# Mutating an antibody Fv against a lysozyme inhibitor domain protein

The target is a C-type lysozyme inhibitor domain-containing protein from Sphingomonadales.

Target sequence: MLAGCSGTDTADTSSNNQAEAPPVAMPPPIVASHTYRCVGGDVIYVDFLKDELSINVRQGSSGPSARLTAPAPDSTYAGNGMTLTVSGKDIDVREPGKPSRKCARA

Starting Fv, heavy chain (HC) and light chain (LC), each numbered sequentially: VH: QVQLVQSGAEVKKPGASVKVSCKAFGYIPFSPAFHWVRQAPGQGLEWVGWISYYSGKTNYAQKFQGRVTMTRDTSISTAYMELSRLRSDDTAVYYCARIKGGETGWGIWGQGTMVTVSS VL: DIQMTQSPSSVSASVGDRVTIACRASESIPKVLNWYQQRPGKAPQLLIYAASNLASGVPSRFSGSGSGTDFTLTINSLQPEDFATYYCQQHFDAVRTFGGGTKLEIK

Structure prediction before any mutation:
């Protein structure tokens, strides 16, 4: 496991009545990864996580990764102002104030 | 290719418990929850709850909260639904269901388990 | 909980007819809606997912449409094997809710 996350140790400013809490548990492992090609040429990368409730979404090869969550395993994923719905080999991606994008699995 | 096979019919008295099993055969690499649905004679479909296969997280319909327990055994690909303090109106066929591949509806259903609650 | 209302509760039609079944959600569920067929004595079978996508193996005479709160299942050129009860089902939130069902009787 390569932890290298930028969110290290900034919580070391002290409170005298408790030890620093351990970091939250590492995210669930990735169980599937797919690449989607959208109308208009955008590429979206999706990692499906083992908890069956989370995905990682990256727009483009160098874009930031966003974690989306669903209230149940077969529900729409949402987070960071985005929703993503899986429909067979396709996804429907929505962001407020933008047209929806339909993307097919590559 | 993927099948859900449920345990056999049960006859129970009021106040008893029943535990229905649902064994998955075949491969689903992205395997979401097992859903449980019941159907009383002559009635519609009623969702009981889901259990996330890998994490064991559960969510139950409010009506069953406190009487239903869902578990799973990942070593034998089996989900369970236990309903306690049975009443005559719990008489129903109980189904398990899962999504099929990337289709977000439940494309895979067990054959159903008839649970009869009578004095 | 999101309530799902189906109409009509039953319908009679002849082979070859076009039948339309409606489903209304009590709040918006974008396209997060499935349709199931249940033949007498059988487990339900998925027909449509995400409002409009045919499930694997479902004949093309079935179609779904709608978004938000109003959804429609259409059967073109009704066949004898389409005698069944049809259910809509939302899965937008953590709770799943079925419509009350529509029984299709073939004359």
């Amino acid at each position: 496991m390569l932890a290298g996350c930028s969110g290290t140790d900034t919580a070391d400013t002290s409170s005298n009545n408790q030890a620093e809490a351990p970091p939250v548990a590492m995210p669930p492992p990735i169980v599937a990864s797919h690449t989607y090609r959208c109308v208009g040429g955008d590429v979206i990368y999706v990692d499906f996580l083992k908890d069956e409730l989370s995905i990682n979404v990256r727009q483009g090869s160098s874009g930031p990764s966003a974690r989306l969550t669903a209230p149940a395993p077969d529900s729409t994923y949402a987070g960071n102002g985005m929703t993503l719905t899986v429909s067979g080999k396709d996804i429907d991606v929505r962001e407020p104030g933008k047209p929806s994008r339909k993307c097919a699995r590559a | 290719q993927v099948q859900l096979v449920q345990s056999g019919a049960e006859v129970k008295k009021p106040g008893a418990s029943v535990k229905v099993s649902c064994k998955a055969f075949g491969y689903i690499p992205f395997s979401p929850a097992f859903h449980w649905v019941r159907q009383a004679p002559g009635q519609g479909l009623e969702w009981v709850g889901w259990i996330s296969y890998y994490s064991g997280k559960t969510n139950y319909a409010q009506k069953f909260q406190g009487r239903v327990t869902m578990t799973r055994d990942t070593s034998i690909s089996t989900a369970y639904m236990e309903l306690s303090r049975l009443r005559s109106d719990d008489t129903a066929v109980y189904y398990c269901a899962r999504i099929k591949g990337g289709e977000t509806g439940w494309g895979i259903w067990g054959q159903g388990t008839m649970v009869t609650v009578s004095s | 909980d999101i309530q799902m209302t189906q109409s009509p509760s039953s319908v009679s039609a002849s082979v070859g007819d076009r039948v339309t079944i409606a489903c209304r959600a009590s709040e918006s569920i974008p396209k997060v809606l499935n349709w199931y067929q249940q033949r007498p004595g059988k487990a339900p079978q998925l027909l449509i997912y995400a409002a409009s996508n045919l499930a694997s193996g479902v004949p093309s005479r079935f179609s779904g449409s709608g978004s938000g709160t109003d959804f429609t299942l259409t059967i073109n050129s009704l066949q004898p094997e389409d005698f069944a009860t049809y259910y809509c089902q939302q899965h937008f939130d953590a709770v799943r809710t079925f419509g009350g069902g529509t029984k299709l009787e073939i004359k």

All structures and binding changes here are computed predictions, not laboratory measurements.

## 1. HC S52L, E103G

This mutant scores above the starting design, which has no reliably modelled binding mode. HC Leu52 in CDR-H2 rests against target Glu52, Leu53 and Pro73, plausibly supplying a hydrophobic anchor. HC Gly103 in CDR-H3 only grazes target Gly88. Either mutation could be responsible, and both carry forward.

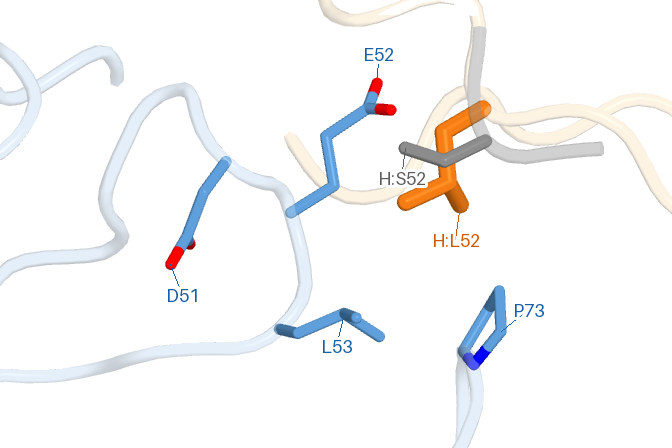
HC S52L, with the old side chain gray, the new one orange, and target Asp51, Glu52, Leu53 and Pro73 blue. Here and below, any dashes link polar atoms that lie close in one sampled model; the description keeps to bonds found in a majority of the models.

## 2. HC F30L, W50R, Y54F; LC R96Y

Predicted binding is greatly reduced, and the Fv can no longer be placed reliably. Beforehand, HC Phe30 meets target Ala32, His34 and Phe48, HC Trp50 covers target Ala72 and Pro73, and HC Tyr54 meets target Lys50 and Glu52. LC Arg96 forms a salt bridge with target Asp74. Losing that bridge or putting arginine against a nonpolar patch may be costly. Mutant 1 stays.

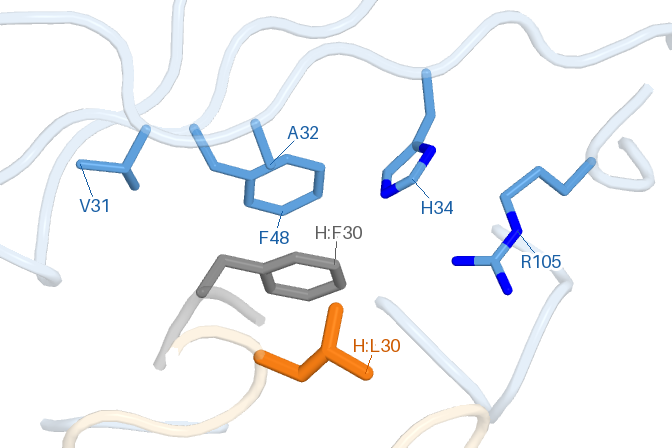
HC F30L laid onto the earlier pose, near target Ala32, His34 and Phe48.

## 3. HC I99P, G102L; LC V32S

Predicted affinity increases sharply. Where glycine only brushed target Gly88, HC Leu102 makes a backbone hydrogen bond with it and reaches target Phe48, a suitable nonpolar partner. HC Pro99 touches target Asp74 less than isoleucine did, and LC Ser32 drops valine's faint contact with target Thr76. HC Gly103 gains a hydrogen bond to target Asp74 as LC Arg96 loses its salt bridge. The leucine looks useful but is not tested alone, and all three mutations are kept.

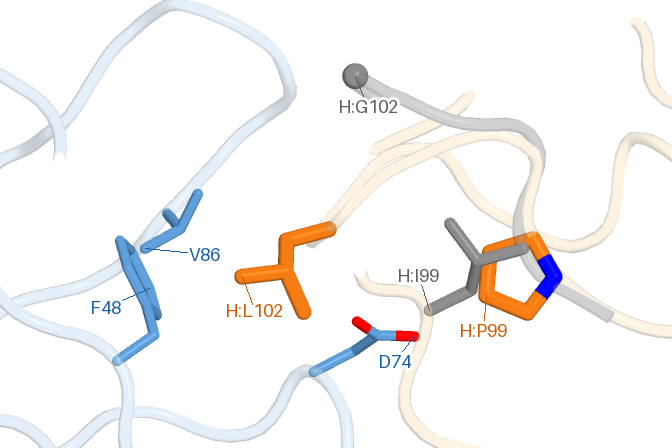
HC G102L and I99P near target Phe48, Asp74 and Val86, with the old binder laid onto the new pose.

## 4. HC Y54R, L102T; LC D93E

The mutant scores far below mutant 3, the best design so far. HC Thr102 meets target Val86 instead of Phe48 and Gly88, suggesting that a shorter, more polar side chain fits poorly. HC Arg54 keeps target Glu52 but loses Lys50, while LC position 93 remains peripheral.

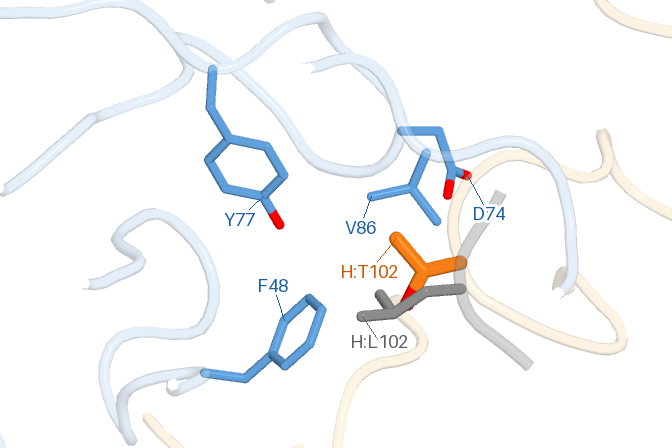
HC L102T with target Phe48, Asp74, Tyr77 and Val86.

## 5. HC L52P, P99L; LC Y49G

The predicted effect is strongly negative, and the pose shifts. HC Pro52 gives up leucine's contacts with target Leu53 and Pro73, and LC framework position 49, stripped of its ring, hardly reaches target Ser87. New contacts, including HC Leu99 against target Asp74, apparently cannot compensate. Mutant 3 stays.

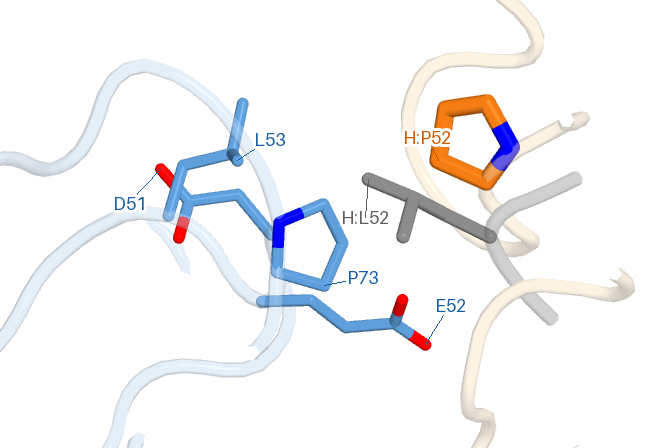
HC L52P with target Asp51, Glu52, Leu53 and Pro73.

## 6. HC S55N; LC K31I, R96L

Predicted binding is improved over mutant 3. LC Ile31 in CDR-L1 settles against target Thr85, whose methyl group may suit it, where lysine had no stable partner. LC Leu96 gives up arginine's hydrogen bond to target Pro73, and HC Asn55 loses serine's to target Glu52. HC Tyr54 trades target Glu52 for Pro28 and Pro29. Nonpolar packing may outweigh the lost bonds, and all three mutations carry forward.

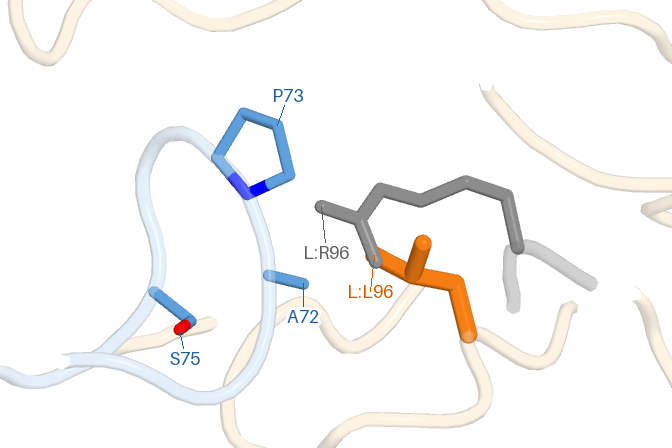
LC R96L with target Ala72, Pro73 and Ser75.

## 7. HC S31E, P32R; LC P30G

Predicted binding is essentially unchanged. HC Arg32 forms salt bridges with target Glu52 and Asp74 where proline made little contact, while HC position 31 still only skims target Glu52. LC Gly30 loses proline's packing against target Arg94. Gains and losses may cancel, and mutant 6 stays.

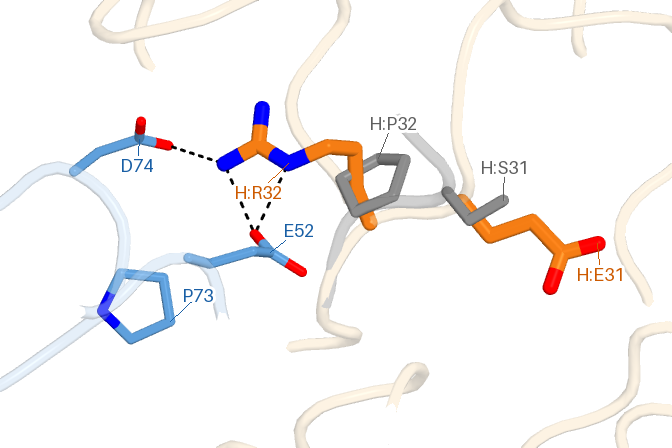
HC P32R and S31E with target Glu52, Pro73 and Asp74.

## 8. HC F30Y, L102V; LC Y49W, L96N

These mutations are expected to hurt considerably. HC Val102, β-branched like the earlier threonine, also meets target Val86 instead of Phe48, again suggesting that reach matters. HC Tyr30 adds target Ala32 and LC Trp49 adds target Ser87, but CDR-L1 loses its packing against target Thr85 and Arg94. LC position 96 remains unengaged. None is kept.

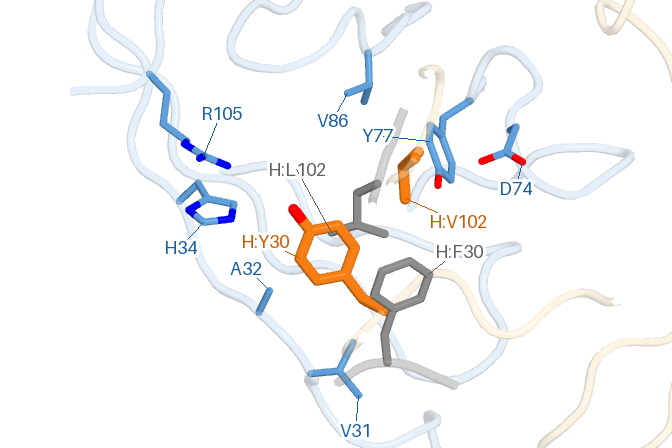
HC L102V and F30Y with target Val31, Ala32 and Val86.

## 9. HC S31E; LC P30G, H91L, D93G

Predicted affinity increases relative to mutant 6. In CDR-L3, LC Leu91 replaces histidine's hydrogen bond to target Asp74 with packing, and adds a backbone hydrogen bond to target Thr76. LC position 93 stays marginal, while LC Leu96 now reaches target Ala72. HC Glu31 pairs with positively charged target Lys50, and LC Gly30 loosens contact with target Arg94.

HC S31E and LC P30G also occur in the neutral mutant 7, which points toward the CDR-L3 mutations, although the glutamate's salt bridge is absent there. All four carry forward.

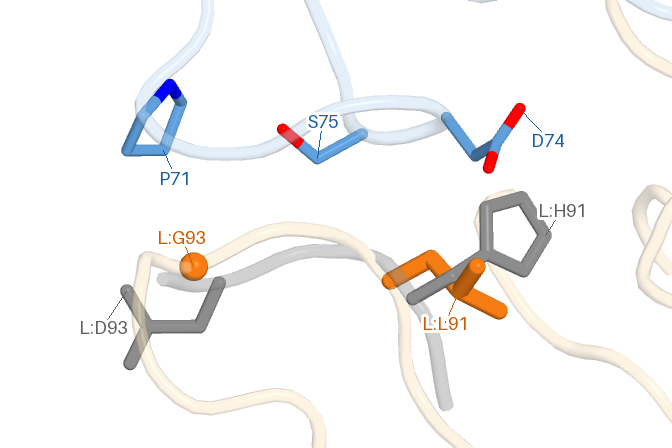
LC H91L and D93G with target Pro71, Asp74 and Ser75.

## 10. LC G30D, I31M, L91D

This combination scores far below mutant 9. LC Asp30 gains a salt bridge with target Arg94, but LC Met31 loses isoleucine's packing against target Thr85 and Asp92. LC Asp91 loses the bond to target Thr76 and sits loosely by target Asp74, where like charges may repel.

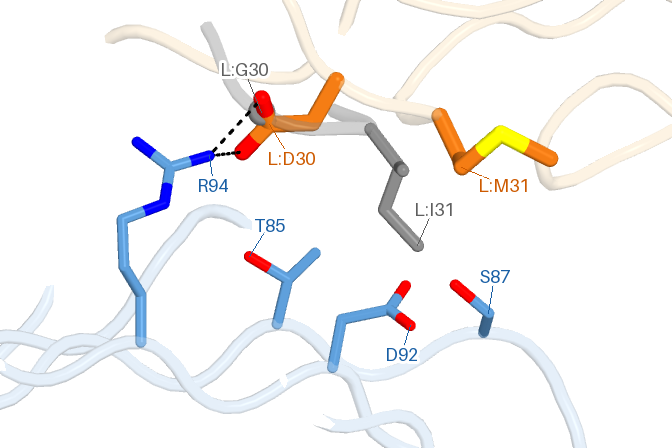
LC I31M and G30D with target Thr85, Ser87, Asp92 and Arg94.

## 11. HC P32R, K100Y; LC A55H

The predicted effect is about neutral. HC Arg32 again bridges target Glu52 and Asp74, but HC Glu31 loses target Lys50 and HC Gly103 loses its bond to target Gly88, perhaps an even trade. HC position 100 and LC position 55 lack stable contacts before and after. Mutant 9 stays.

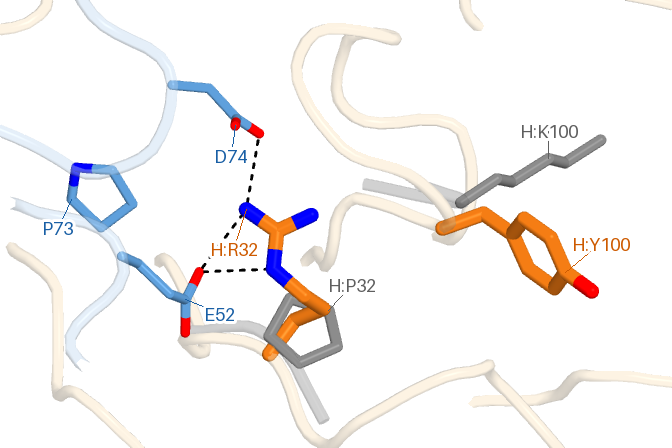
HC P32R and K100Y with target Glu52, Pro73 and Asp74.

## 12. HC L52D, Y54Q; LC Y49S, L91T

Predicted affinity decreases steeply, leaving no dependable pose. Polar side chains replace four packing residues: HC Leu52 against target Leu53 and Pro73, HC Tyr54 against target Pro28 and Pro29, LC Tyr49 against target Gly88, and LC Leu91 against target Asp74. HC Asp52 might also be repelled by target Asp51 and Glu52. The mutant is dropped.

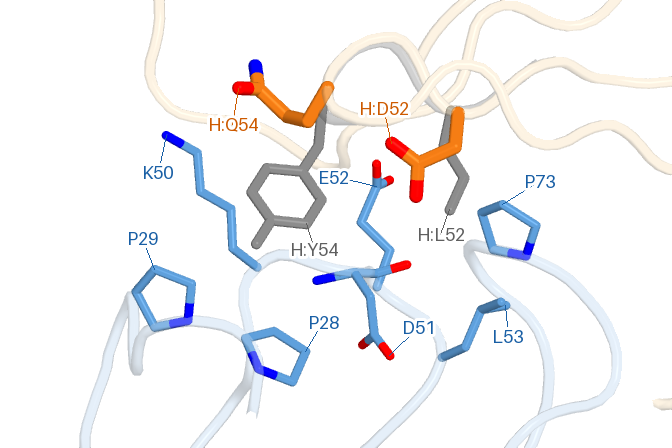
HC Y54Q and L52D laid onto the earlier pose, near target Pro28, Pro29, Asp51, Glu52 and Leu53.

## 13. LC Y49N, L91W, A94M

Against mutant 9, predicted binding is much reduced. LC Trp91 engages target Ser75 and Thr85 instead of Asp74 and Thr76, perhaps because it is too bulky for leucine's place. Packing also fades to slight contact between LC Asn49 and target Gly88, and between LC Met94 and target Pro71.

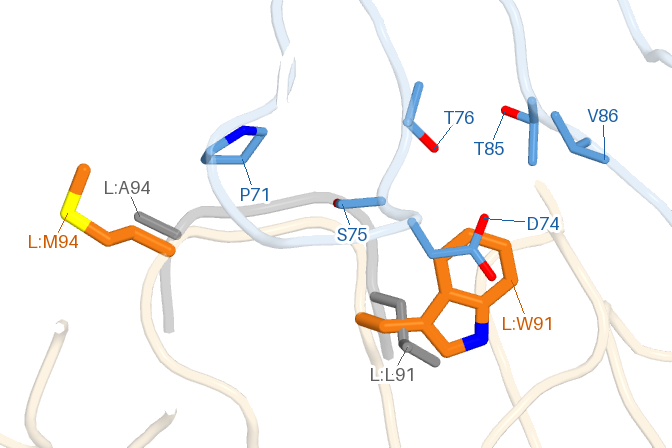
LC L91W and A94M with target Pro71, Asp74, Ser75, Thr76 and Thr85.

## 14. HC W50F, N55T, L102F; LC G93L

The mutant scores below the best design so far. HC Phe102 keeps target Phe48 and adds Ala32, HC Thr55 gains target Asp51, and LC position 93 remains peripheral. However, the smaller HC Phe50 loses target Leu53, as does HC Lys57, and HC Tyr54 loses target Pro28. Looser CDR-H2 packing may outweigh the additions.

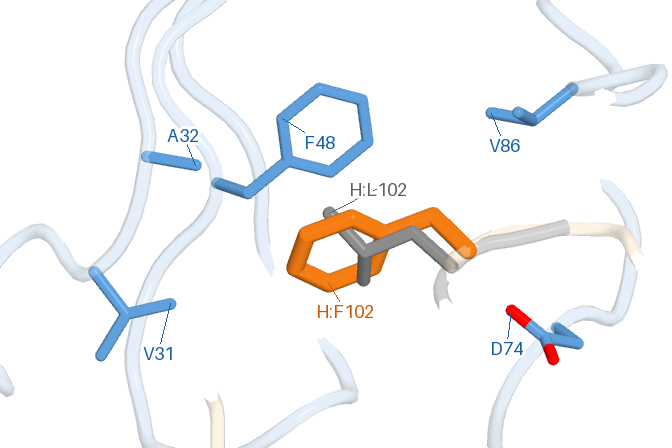
HC L102F with target Ala32, Phe48 and Val86.

## 15. HC L52P, N55F; LC L91A, A94L

The set is expected to hurt badly, and no trustworthy complex emerges, so new contacts cannot explain it. It removes the leucines that meet target Pro73 and Asp74, and enlarges both the previously unengaged HC position 55 and LC position 94 beside target Pro71. None is kept.

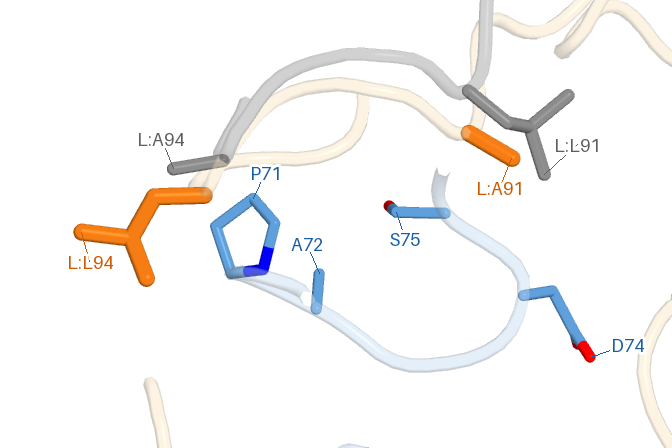
LC L91A and A94L laid onto the earlier pose, near target Pro71, Ala72, Asp74 and Ser75.

## The final design and what the target favors

Mutant 9 is the overall best, scoring far above the start with a confidently predicted interface. It combines the mutations of mutants 1, 3, 6 and 9.

Final sequence: VH: QVQLVQSGAEVKKPGASVKVSCKAFGYIPFEPAFHWVRQAPGQGLEWVGWILYYNGKTNYAQKFQGRVTMTRDTSISTAYMELSRLRSDDTAVYYCARPKGLGTGWGIWGQGTMVTVSS VL: DIQMTQSPSSVSASVGDRVTIACRASESIGISLNWYQQRPGKAPQLLIYAASNLASGVPSRFSGSGSGTDFTLTINSLQPEDFATYYCQQLFGAVLTFGGGTKLEIK

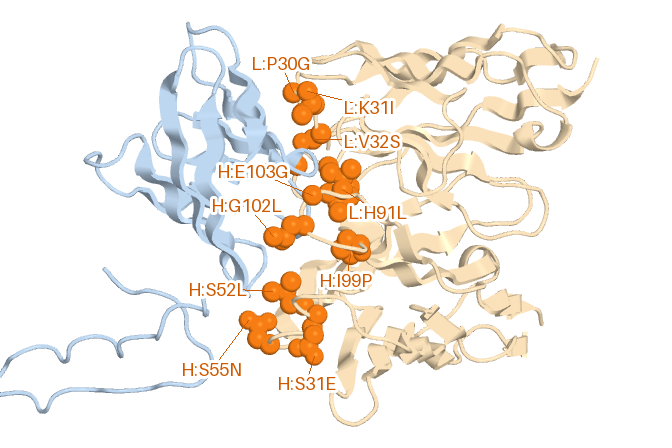
The final complex, with the target pale blue, the binder pale orange, and side chains that differ from the start as orange spheres.

No mutation is tested alone, so preferences at single positions are inferences. The predictions favor leucine at three sites: HC 52 against target Leu53 and Pro73, HC 102 against target Phe48, and LC 91 beside target Asp74. They also favor aromatic HC Trp50 and Tyr54 on the target's proline-containing loops, LC Tyr49 at target Gly88, and nonpolar LC Ile31 at target Thr85. Hydrogen bonds complete the modelled interface, from HC His35 and Trp106 to target Asp74, LC Ser32 to target Thr76, and HC Gly103 to target Gly88.

The predictions disfavor sets with proline or aspartate at HC 52, short β-branched residues at HC 102, replacements for LC Tyr49, or small, acidic or very bulky residues at LC 91. Extra salt bridges bring no consistent predicted gain, so the favored designs preserve close nonpolar packing first.